Tuning a minibinder against a CBS domain protein

The target is a CBS domain-containing protein from an unclassified Chloroflexota bacterium, possibly just one domain of it. Its site is a largely helical surface of hydrophobic side chains, interspersed with polar and charged ones.

Target sequence: MTGHLRISKRTRVGEVHGRLDIEPVVVGVDEDLISAARRPMAQPGTRLLAVVDAEGRLVGVLPVLRLVEEIVARVSPEELMAEVTDLESAGRFGREVGAHVCRDLMGPPVHLTRDSTVADAFRAMHEHQYSGLPVVDDQMQVVGYVDLLELALRYLDQLPASSAPEALPS

The binder has 77 residues and lays two helices across this site.

Starting design: MRRRRRRREIVLELLEFLVDLLKNEIDSLREQIPSSSSNEEDEEEIIEFLRSKLRFYMRAYRRFKKIKRRFKRERRR

This is the structural model for those sequences.
């Protein structure tokens, strides 16, 4: 073999996540939302927070977009409500106004393990509409992160050159 | 006023961060998503997923730019 990493649908996450640039950002389940939001500001590229309990076990995930939406809703609900134009958005906004700690806002602890495949990763991200997922070990400790764009571009980079972007932008 | 002013400053800082994040995501996706379709079905599914994320980020970007603009404008007319 030439030593290049080849990514297929059967490639294990354990072969990939240590070679990706984006690290997990971890926050506490009882951590205040404003405190939690300062973490992704210090680490560009973070899109999903891993929410852990006192023992460091993954108990939820929290998209950065959702976190900022809730903080804005707490301070200036009238500005946020002015942009709500459909029933789905209005329902989400109403549920989020009362949240104070990560537990109140987080989603289920969707995750990968080192034994998950690339196919499993894309499926889970697509199903939950997440842009990345935490990787956990046997004890639910966060040991990595798989970013959607990073993984997808590596997978697609194996395409022939003829499928590359157009020659020149206008 | 002391705590409320600090929370307002934090919210503005977060809005600026989020708008910049969305802008960078949009720019990255536009630059790197293949412009032509793939013949392989599984690759095409991934490309369509990335295009779907691009549309989502563009919608969010426009929304949060408006929110940030209104937030900066205060309550004055």
């Amino acid at each position: 073999m030439t030593g290049h990493l080849r990514i297929s649908k059967r490639t294990r996450v354990g072969e990939v996540h240590g070679r990706l640039d984006i690290e997990p950002v971890v926050v506490g389940v009882d951590e205040d939302l404003i405190s939690a939001a300062r973490r992704p500001m210090a680490q560009p590229g973070t899109r999903l927070l891993a929410v852990v309990d006192a023992e460091g076990r993954l108990v939820g995930v929290l998209p950065v977009l959702r976190l900022v939406e809730e903080i804005v809703a707490r301070v200036s609900p009238e500005e946020l409500m002015a942009e709500v134009t459909d029933l789905e958005s209005a329902g989400r906004f109403g549920r989020e106004v009362g949240a104070h700690v990560c537990r109140d806002l987080m989603g289920p602890p969707v995750h990968l393990t080192r034994d998950s495949t690339v196919a499993d990763a894309f499926r889970a991200m697509h199903e939950h509409q997440y842009s990345g997922l935490p990787v956990v070990d046997d004890q639910m400790q966060v040991v990595g992160y798989v970013d959607l764009l990073e993984l997808a571009l590596r997978y697609l980079d194996q395409l022939p050159a003829s499928s590359a972007p157009e020659a020149l932008p206008s | 006023m002391r705590r409320r002013r600090r929370r307002r400053e934090i919210v503005l800082e977060l809005l600026e961060f989020l708008v910049d994040l969305l802008k960078n995501e949009i720019d990255s996706l536009r630059e790197q998503i293949p412009s032509s379709s793939s013949n392989e079905e599984d690759e095409e599914e991934i490309i369509e997923f990335l295009r779907s994320k691009l549309r989502f980020y563009m919608r969010a970007y426009r929304r949060f730019k408006k929110i940030k603009r209104r937030f900066k404008r205060e309550r004055r007319r």

Every structure and outcome here is computed, and none comes from measurement. All swaps are in the binder, and each mutant is built on and compared with the running best, initially the starting design.

1. Problem: What happens when p.Leu18Val and p.Ile46Val trim a side chain on each helix? Solution: Predicted affinity rises, and both swaps carry forward. Val18 keeps leucine's contacts with target Leu65 and Val68. Val46 stays against target Phe122, Ala152 and Leu156 but leaves Tyr155, while nearby binder Leu50 gains target Leu149 and Leu153. Smaller side chains may let the helices settle differently, though neither swap is tested alone.

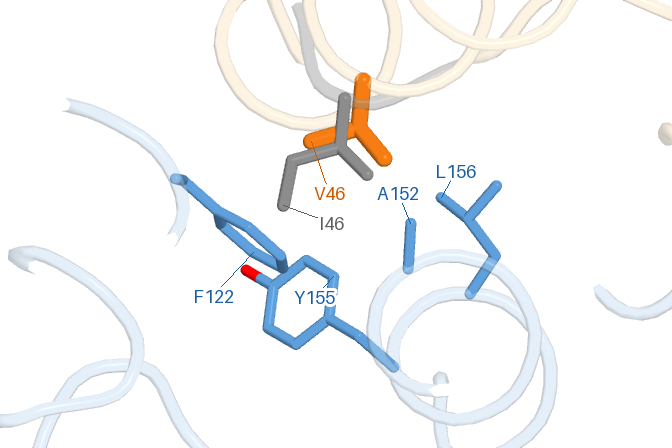
The p.Ile46Val swap beside target Phe122, Ala152, Tyr155 and Leu156, with the old side chain gray, the new one orange and target residues blue. These views use one predicted model apiece and draw its polar contacts as dashes; some don't hold up in repeat predictions, and the text doesn't count them.

2. Problem: How do p.Gln32Leu and p.Pro34Ser in helix 1 combine with p.Arg70Tyr and p.Phe71Ile in helix 2? Solution: The mutant is superior by the score and becomes the running best. Leu32 keeps glutamine's contact with target Leu153 and adds Ala152, plausibly a better match for this nonpolar patch. Tyr70 adds a hydrogen bond to target Glu79, which arginine only rested against. Ser34 and Ile71 give up target Leu156 and Ser76, respectively, so those contacts appear dispensable here.

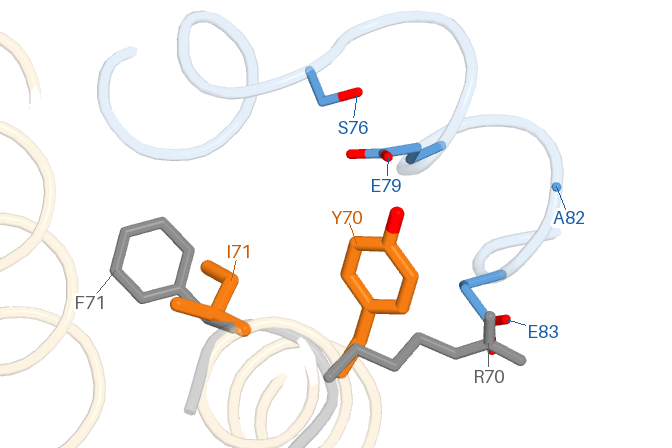
The p.Arg70Tyr and p.Phe71Ile swaps near target Ser76, Glu79, Ala82 and Glu83.

3. Problem: What do p.Ile10Phe and p.Glu25Asp do in helix 1? Solution: This mutant is predicted to bind more tightly, and both swaps stay. Ile10 only grazes target Ile34 and Met41, whereas the larger phenylalanine lies against both and Arg38, probably filling spare room. Asp25 preserves the salt bridge to target Arg47 with a shorter side chain and also meets Leu149. Either swap could drive the gain, which comes despite binder Tyr70 losing target Glu79.

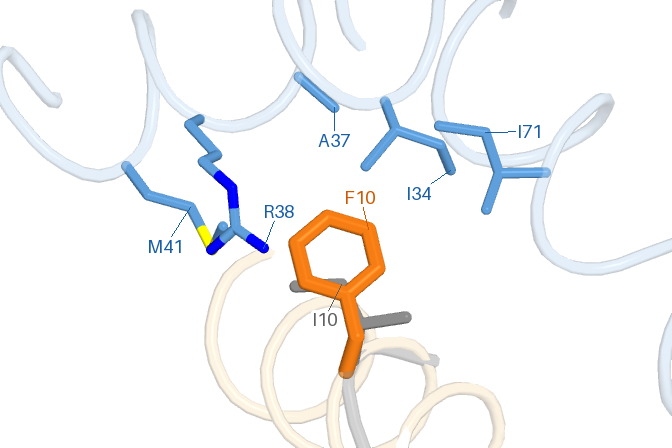
The p.Ile10Phe swap among target Ile34, Arg38 and Met41.

4. Problem: What follows from p.Glu13Asp, p.Leu22Ile, p.Leu50Ile and p.Lys53Asn? Solution: Predicted affinity falls sharply, so the running best stands. Asp13 nearly loses target Met41, while Ile22 retains target Leu65. Leu50 sits against target Leu148 and Ala152, but isoleucine, branched nearer the backbone, only skims Ala152 and Leu156. Asn53 keeps the hydrogen bond to target Ser131 and loses the one to the Gln129 backbone. These losses of reach may add up.

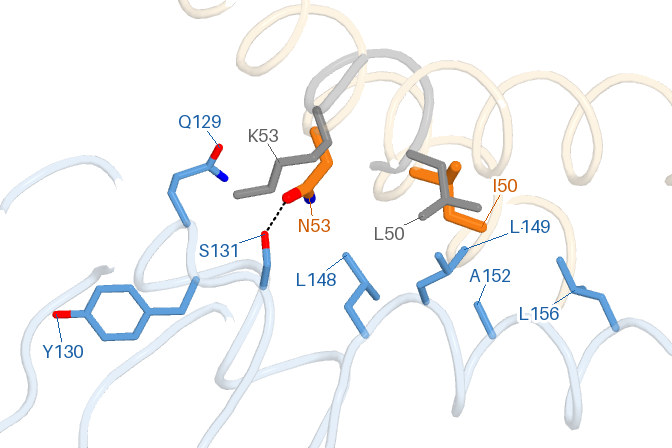
The p.Lys53Asn and p.Leu50Ile swaps with target Gln129, Ser131, Leu148 and Ala152.

5. Problem: How does the binder respond to p.Leu29Ala and p.Ser52Glu? Solution: Predicted affinity is about level, and neither swap is kept. Ala29 gives up most of leucine's contact with target Leu149. Glu52 hydrogen-bonds to target His126, where serine merely brushed Gln129. A loss and a gain may cancel, or both may matter little.

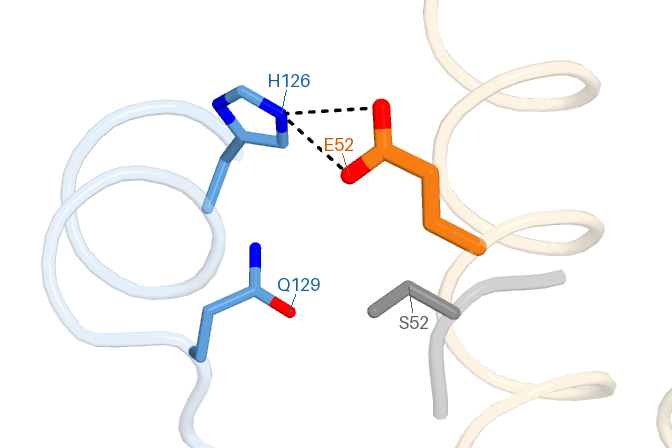
The p.Ser52Glu swap beside target His126 and Gln129.

6. Problem: What comes of p.Glu43Gln and p.Arg63Lys in helix 2? Solution: The mutant roughly ties by the score and is set aside. Gln43 lies against target Tyr155 and Leu156 as glutamate does, suggesting that this contact needs no charge. Lys63, positive like arginine, maintains the salt bridge to target Glu69.

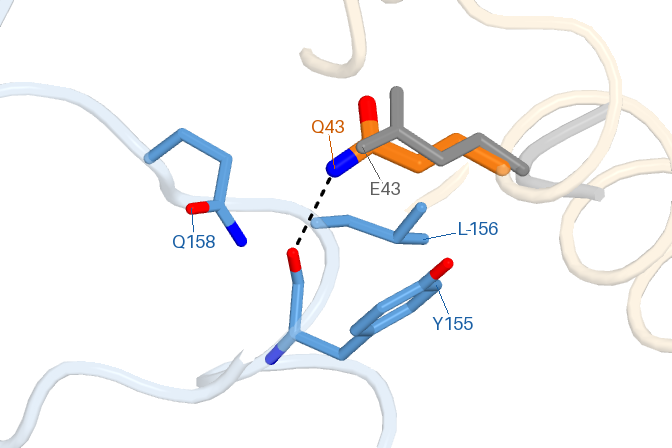
The p.Glu43Gln swap near target Tyr155, Leu156 and Gln158.

7. Problem: Where do p.Leu22Ile, p.Asp25Tyr, p.Phe49Leu and p.Phe64Tyr lead? Solution: The mutant is predicted to bind more weakly and is dropped. Neutral Tyr25 touches target Arg47 but forfeits the salt bridge, and Leu49 loses target Met125. Ile22 still meets target Leu65, while Tyr64 adds hydrogen bonds to the target backbone at Leu65 and Glu69. Binder Lys53 also trades its bond to target Ser131 for the Tyr130 backbone. The lost charge pair and smaller side chain at 49 are plausible causes.

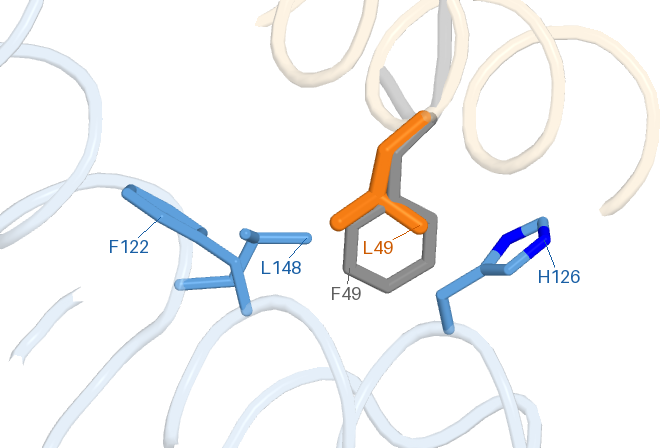
The p.Phe49Leu swap by target Phe122, His126 and Leu148, with the old binder laid onto the new pose.

8. Problem: What if p.Glu43Gln is paired with p.Tyr70His? Solution: Predicted affinity hardly moves, leaving the running best in place. Gln43 again holds target Tyr155 and Leu156, now adding Leu159. His70 rests on target Glu79, where tyrosine has no stable contact. These additions apparently contribute little.

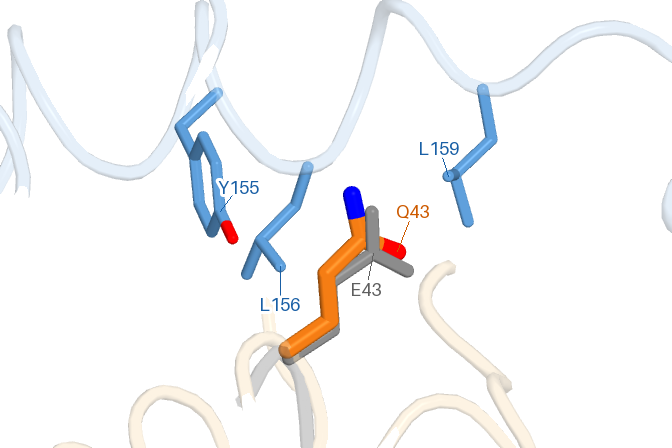
The p.Glu43Gln swap with target Tyr155, Leu156 and Leu159.

9. Problem: How do p.Arg7Phe and p.Leu21Met fare in helix 1? Solution: The mutant is about equal by the score and is not carried forward. Arg7 has no lasting partner, whereas Phe7 reaches target Ile34, Arg74 and Val75. Flexible Met21 keeps target Arg47 and adds Val64 and Leu65. The contacts do not explain why this extra packing brings no gain.

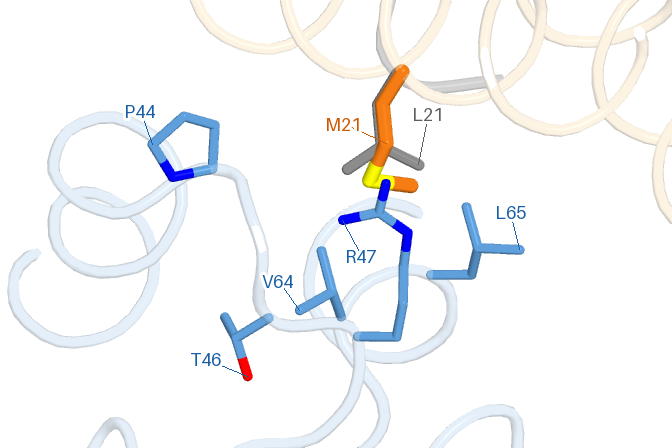
The p.Leu21Met swap near target Arg47, Val64 and Leu65.

10. Problem: What is the effect of p.Phe17Asn with p.Lys53Gln? Solution: The result is inferior by the score, and both swaps are discarded. Phe17 covers target Pro40, Met41 and Pro44, a nonpolar surface suited to an aromatic ring, while small, polar Asn17 keeps only Met41. Gln53 retains target Ser131 and Leu148 but, like asparagine, misses the Gln129 backbone. Either loss could be responsible.

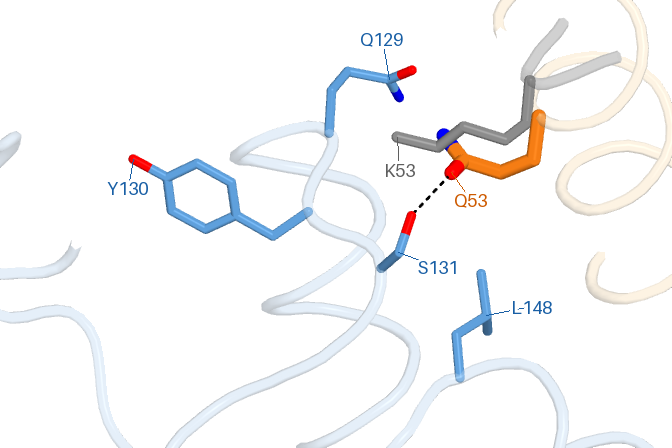
The p.Lys53Gln swap beside target Gln129, Tyr130, Ser131 and Leu148.

11. Problem: What do p.Ile47Val and p.Tyr70His do together? Solution: Predicted binding is much the same, so neither is adopted. Val47 still reaches target Leu156, although binder Leu32 loses it. His70 now hydrogen-bonds to target Glu79, again suggesting that engaging this glutamate offers little.

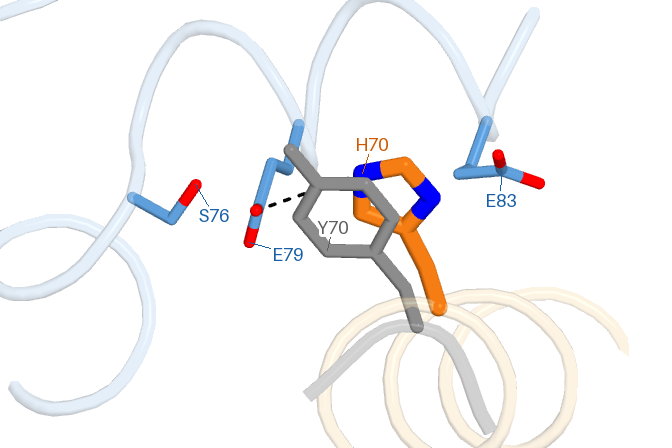
The p.Tyr70His swap near target Ser76, Glu79 and Glu83.

12. Problem: How does a mutant with p.Glu13Met, p.Phe17Ser, p.Leu50Phe and p.Lys53Arg compare? Solution: It is far inferior by the score and is dropped. Met13 keeps target Met41, but Ser17 loses it and scarcely reaches target Pro40 and Pro44. Phe50 adds target Phe122 and Leu156, and Arg53 retains lysine's hydrogen-bond partners. However, the binder shifts, and its Asp42 loses a salt bridge to target Lys9. The missing ring at 17 and extra bulk on helix 2 may both cost something.

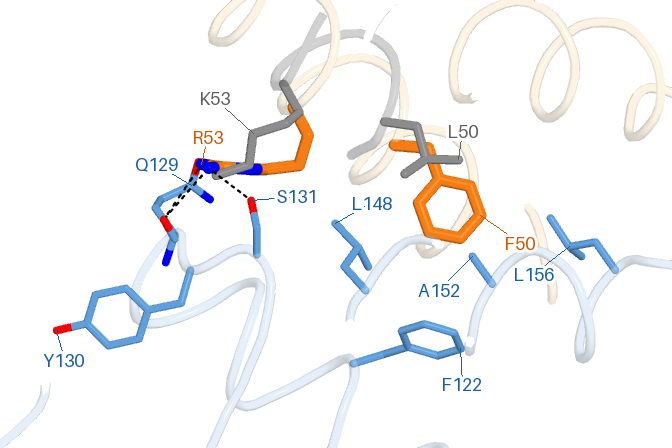
The p.Lys53Arg and p.Leu50Phe swaps among target Phe122, Gln129, Ser131 and Leu148.

13. Problem: What results from p.Leu14Val, p.Leu22Tyr, p.Phe49Tyr and p.Leu50Phe? Solution: Predicted affinity falls steeply, and the running best remains. The mutant cannot be placed reliably on the target, so its contacts are unknown. Beforehand, Leu14 nestles among target Ala37, Met41, Val68 and Ile71, and the other three also make hydrophobic contacts. Shrinking one side chain while enlarging the rest may spoil the fit.

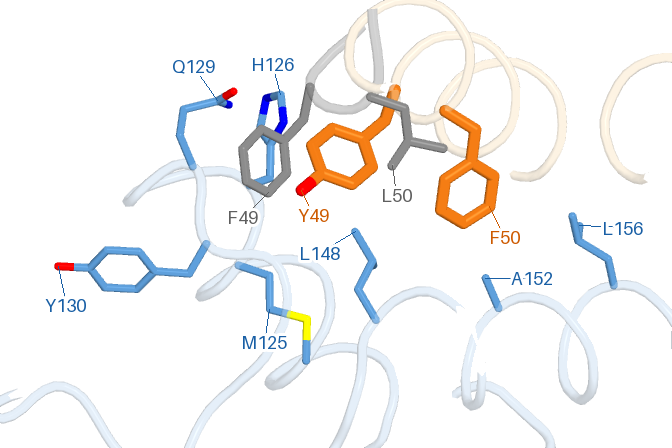
The p.Phe49Tyr and p.Leu50Phe swaps with target Met125, His126, Leu148 and Ala152.

14. Problem: What about p.Leu14Trp, p.Val46Tyr, p.Phe49His and p.Lys66Ser? Solution: The mutant is predicted to bind much more weakly and is not kept. Trp14 adds target Pro40, Val64 and Leu67, and Tyr46 exchanges target Tyr155 for Ala152 and Leu156. The more polar His49 loses target Met125 and Leu148, while position 66 remains largely out of contact. Binder Ile47 and Leu50 lose target Leu156 and Leu148, respectively, so the bulky rings may disturb packing elsewhere.

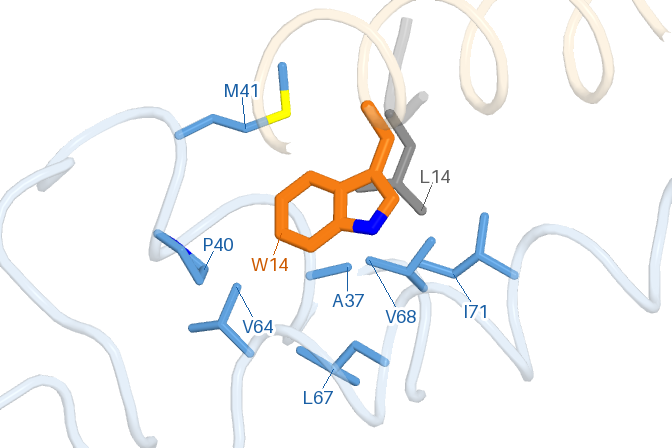
The p.Leu14Trp swap among target Ala37, Pro40, Met41, Val68 and Ile71.

15. Problem: What changes with p.Arg7Gln, p.Val11Ile, p.Leu29Phe and p.Ile67Gly? Solution: Predicted affinity holds about steady, and the running best stays. Position 7 still lacks a stable partner, and Ile11 meets target Val75 as valine does. Phe29 adds target Leu148 to Leu149, while Gly67, having no side chain, loses target Val72. The effects may be small or offsetting.

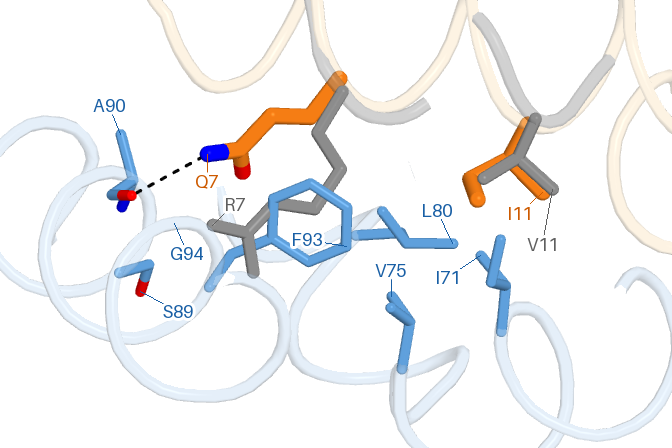
The p.Val11Ile and p.Arg7Gln swaps with target Ile71, Val75 and Phe93, the old binder laid onto the new pose.

The overall best is mutant 3, far superior to the start by the score and with a confidently predicted interface. It carries p.Ile10Phe, p.Leu18Val, p.Glu25Asp, p.Gln32Leu, p.Pro34Ser, p.Ile46Val, p.Arg70Tyr and p.Phe71Ile.

Final design: MRRRRRRREFVLELLEFVVDLLKNDIDSLRELISSSSSNEEDEEEVIEFLRSKLRFYMRAYRRFKKIKRYIKRERRR

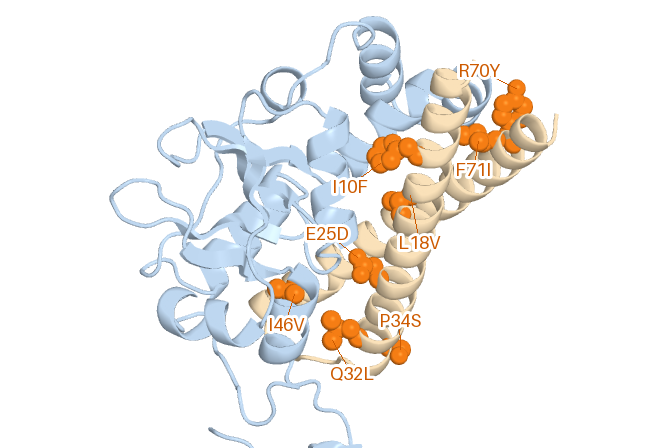
The final complex, with the target pale blue, the binder pale orange and side chains that differ from the start as orange spheres.

The predictions favor a hydrophobic face with carefully sized side chains, though grouped swaps make each preference an inference. On binder helix 1, that means phenylalanines at 10 and 17 around target Met41, leucine at 14, compact valine at 18, and leucine at 32 by target Ala152 and Leu153. On helix 2, binder Val46, Phe49 and Leu50 cover target Phe122, Met125, Leu148 and Ala152.

Among polar contacts, they favor binder Asp25 opposite target Arg47, and binder Lys53 reaching target Ser131 and the Gln129 backbone. Either arginine or lysine at 63 pairs with target Glu69, and binder positions 7, 29, 43 and 70 appear tolerant. The predictions disfavor combinations that put small polar residues at 17, remove the charge at 25, or replace Leu14, Phe49, Leu50 or Lys53, even when the replacement touches more of the target.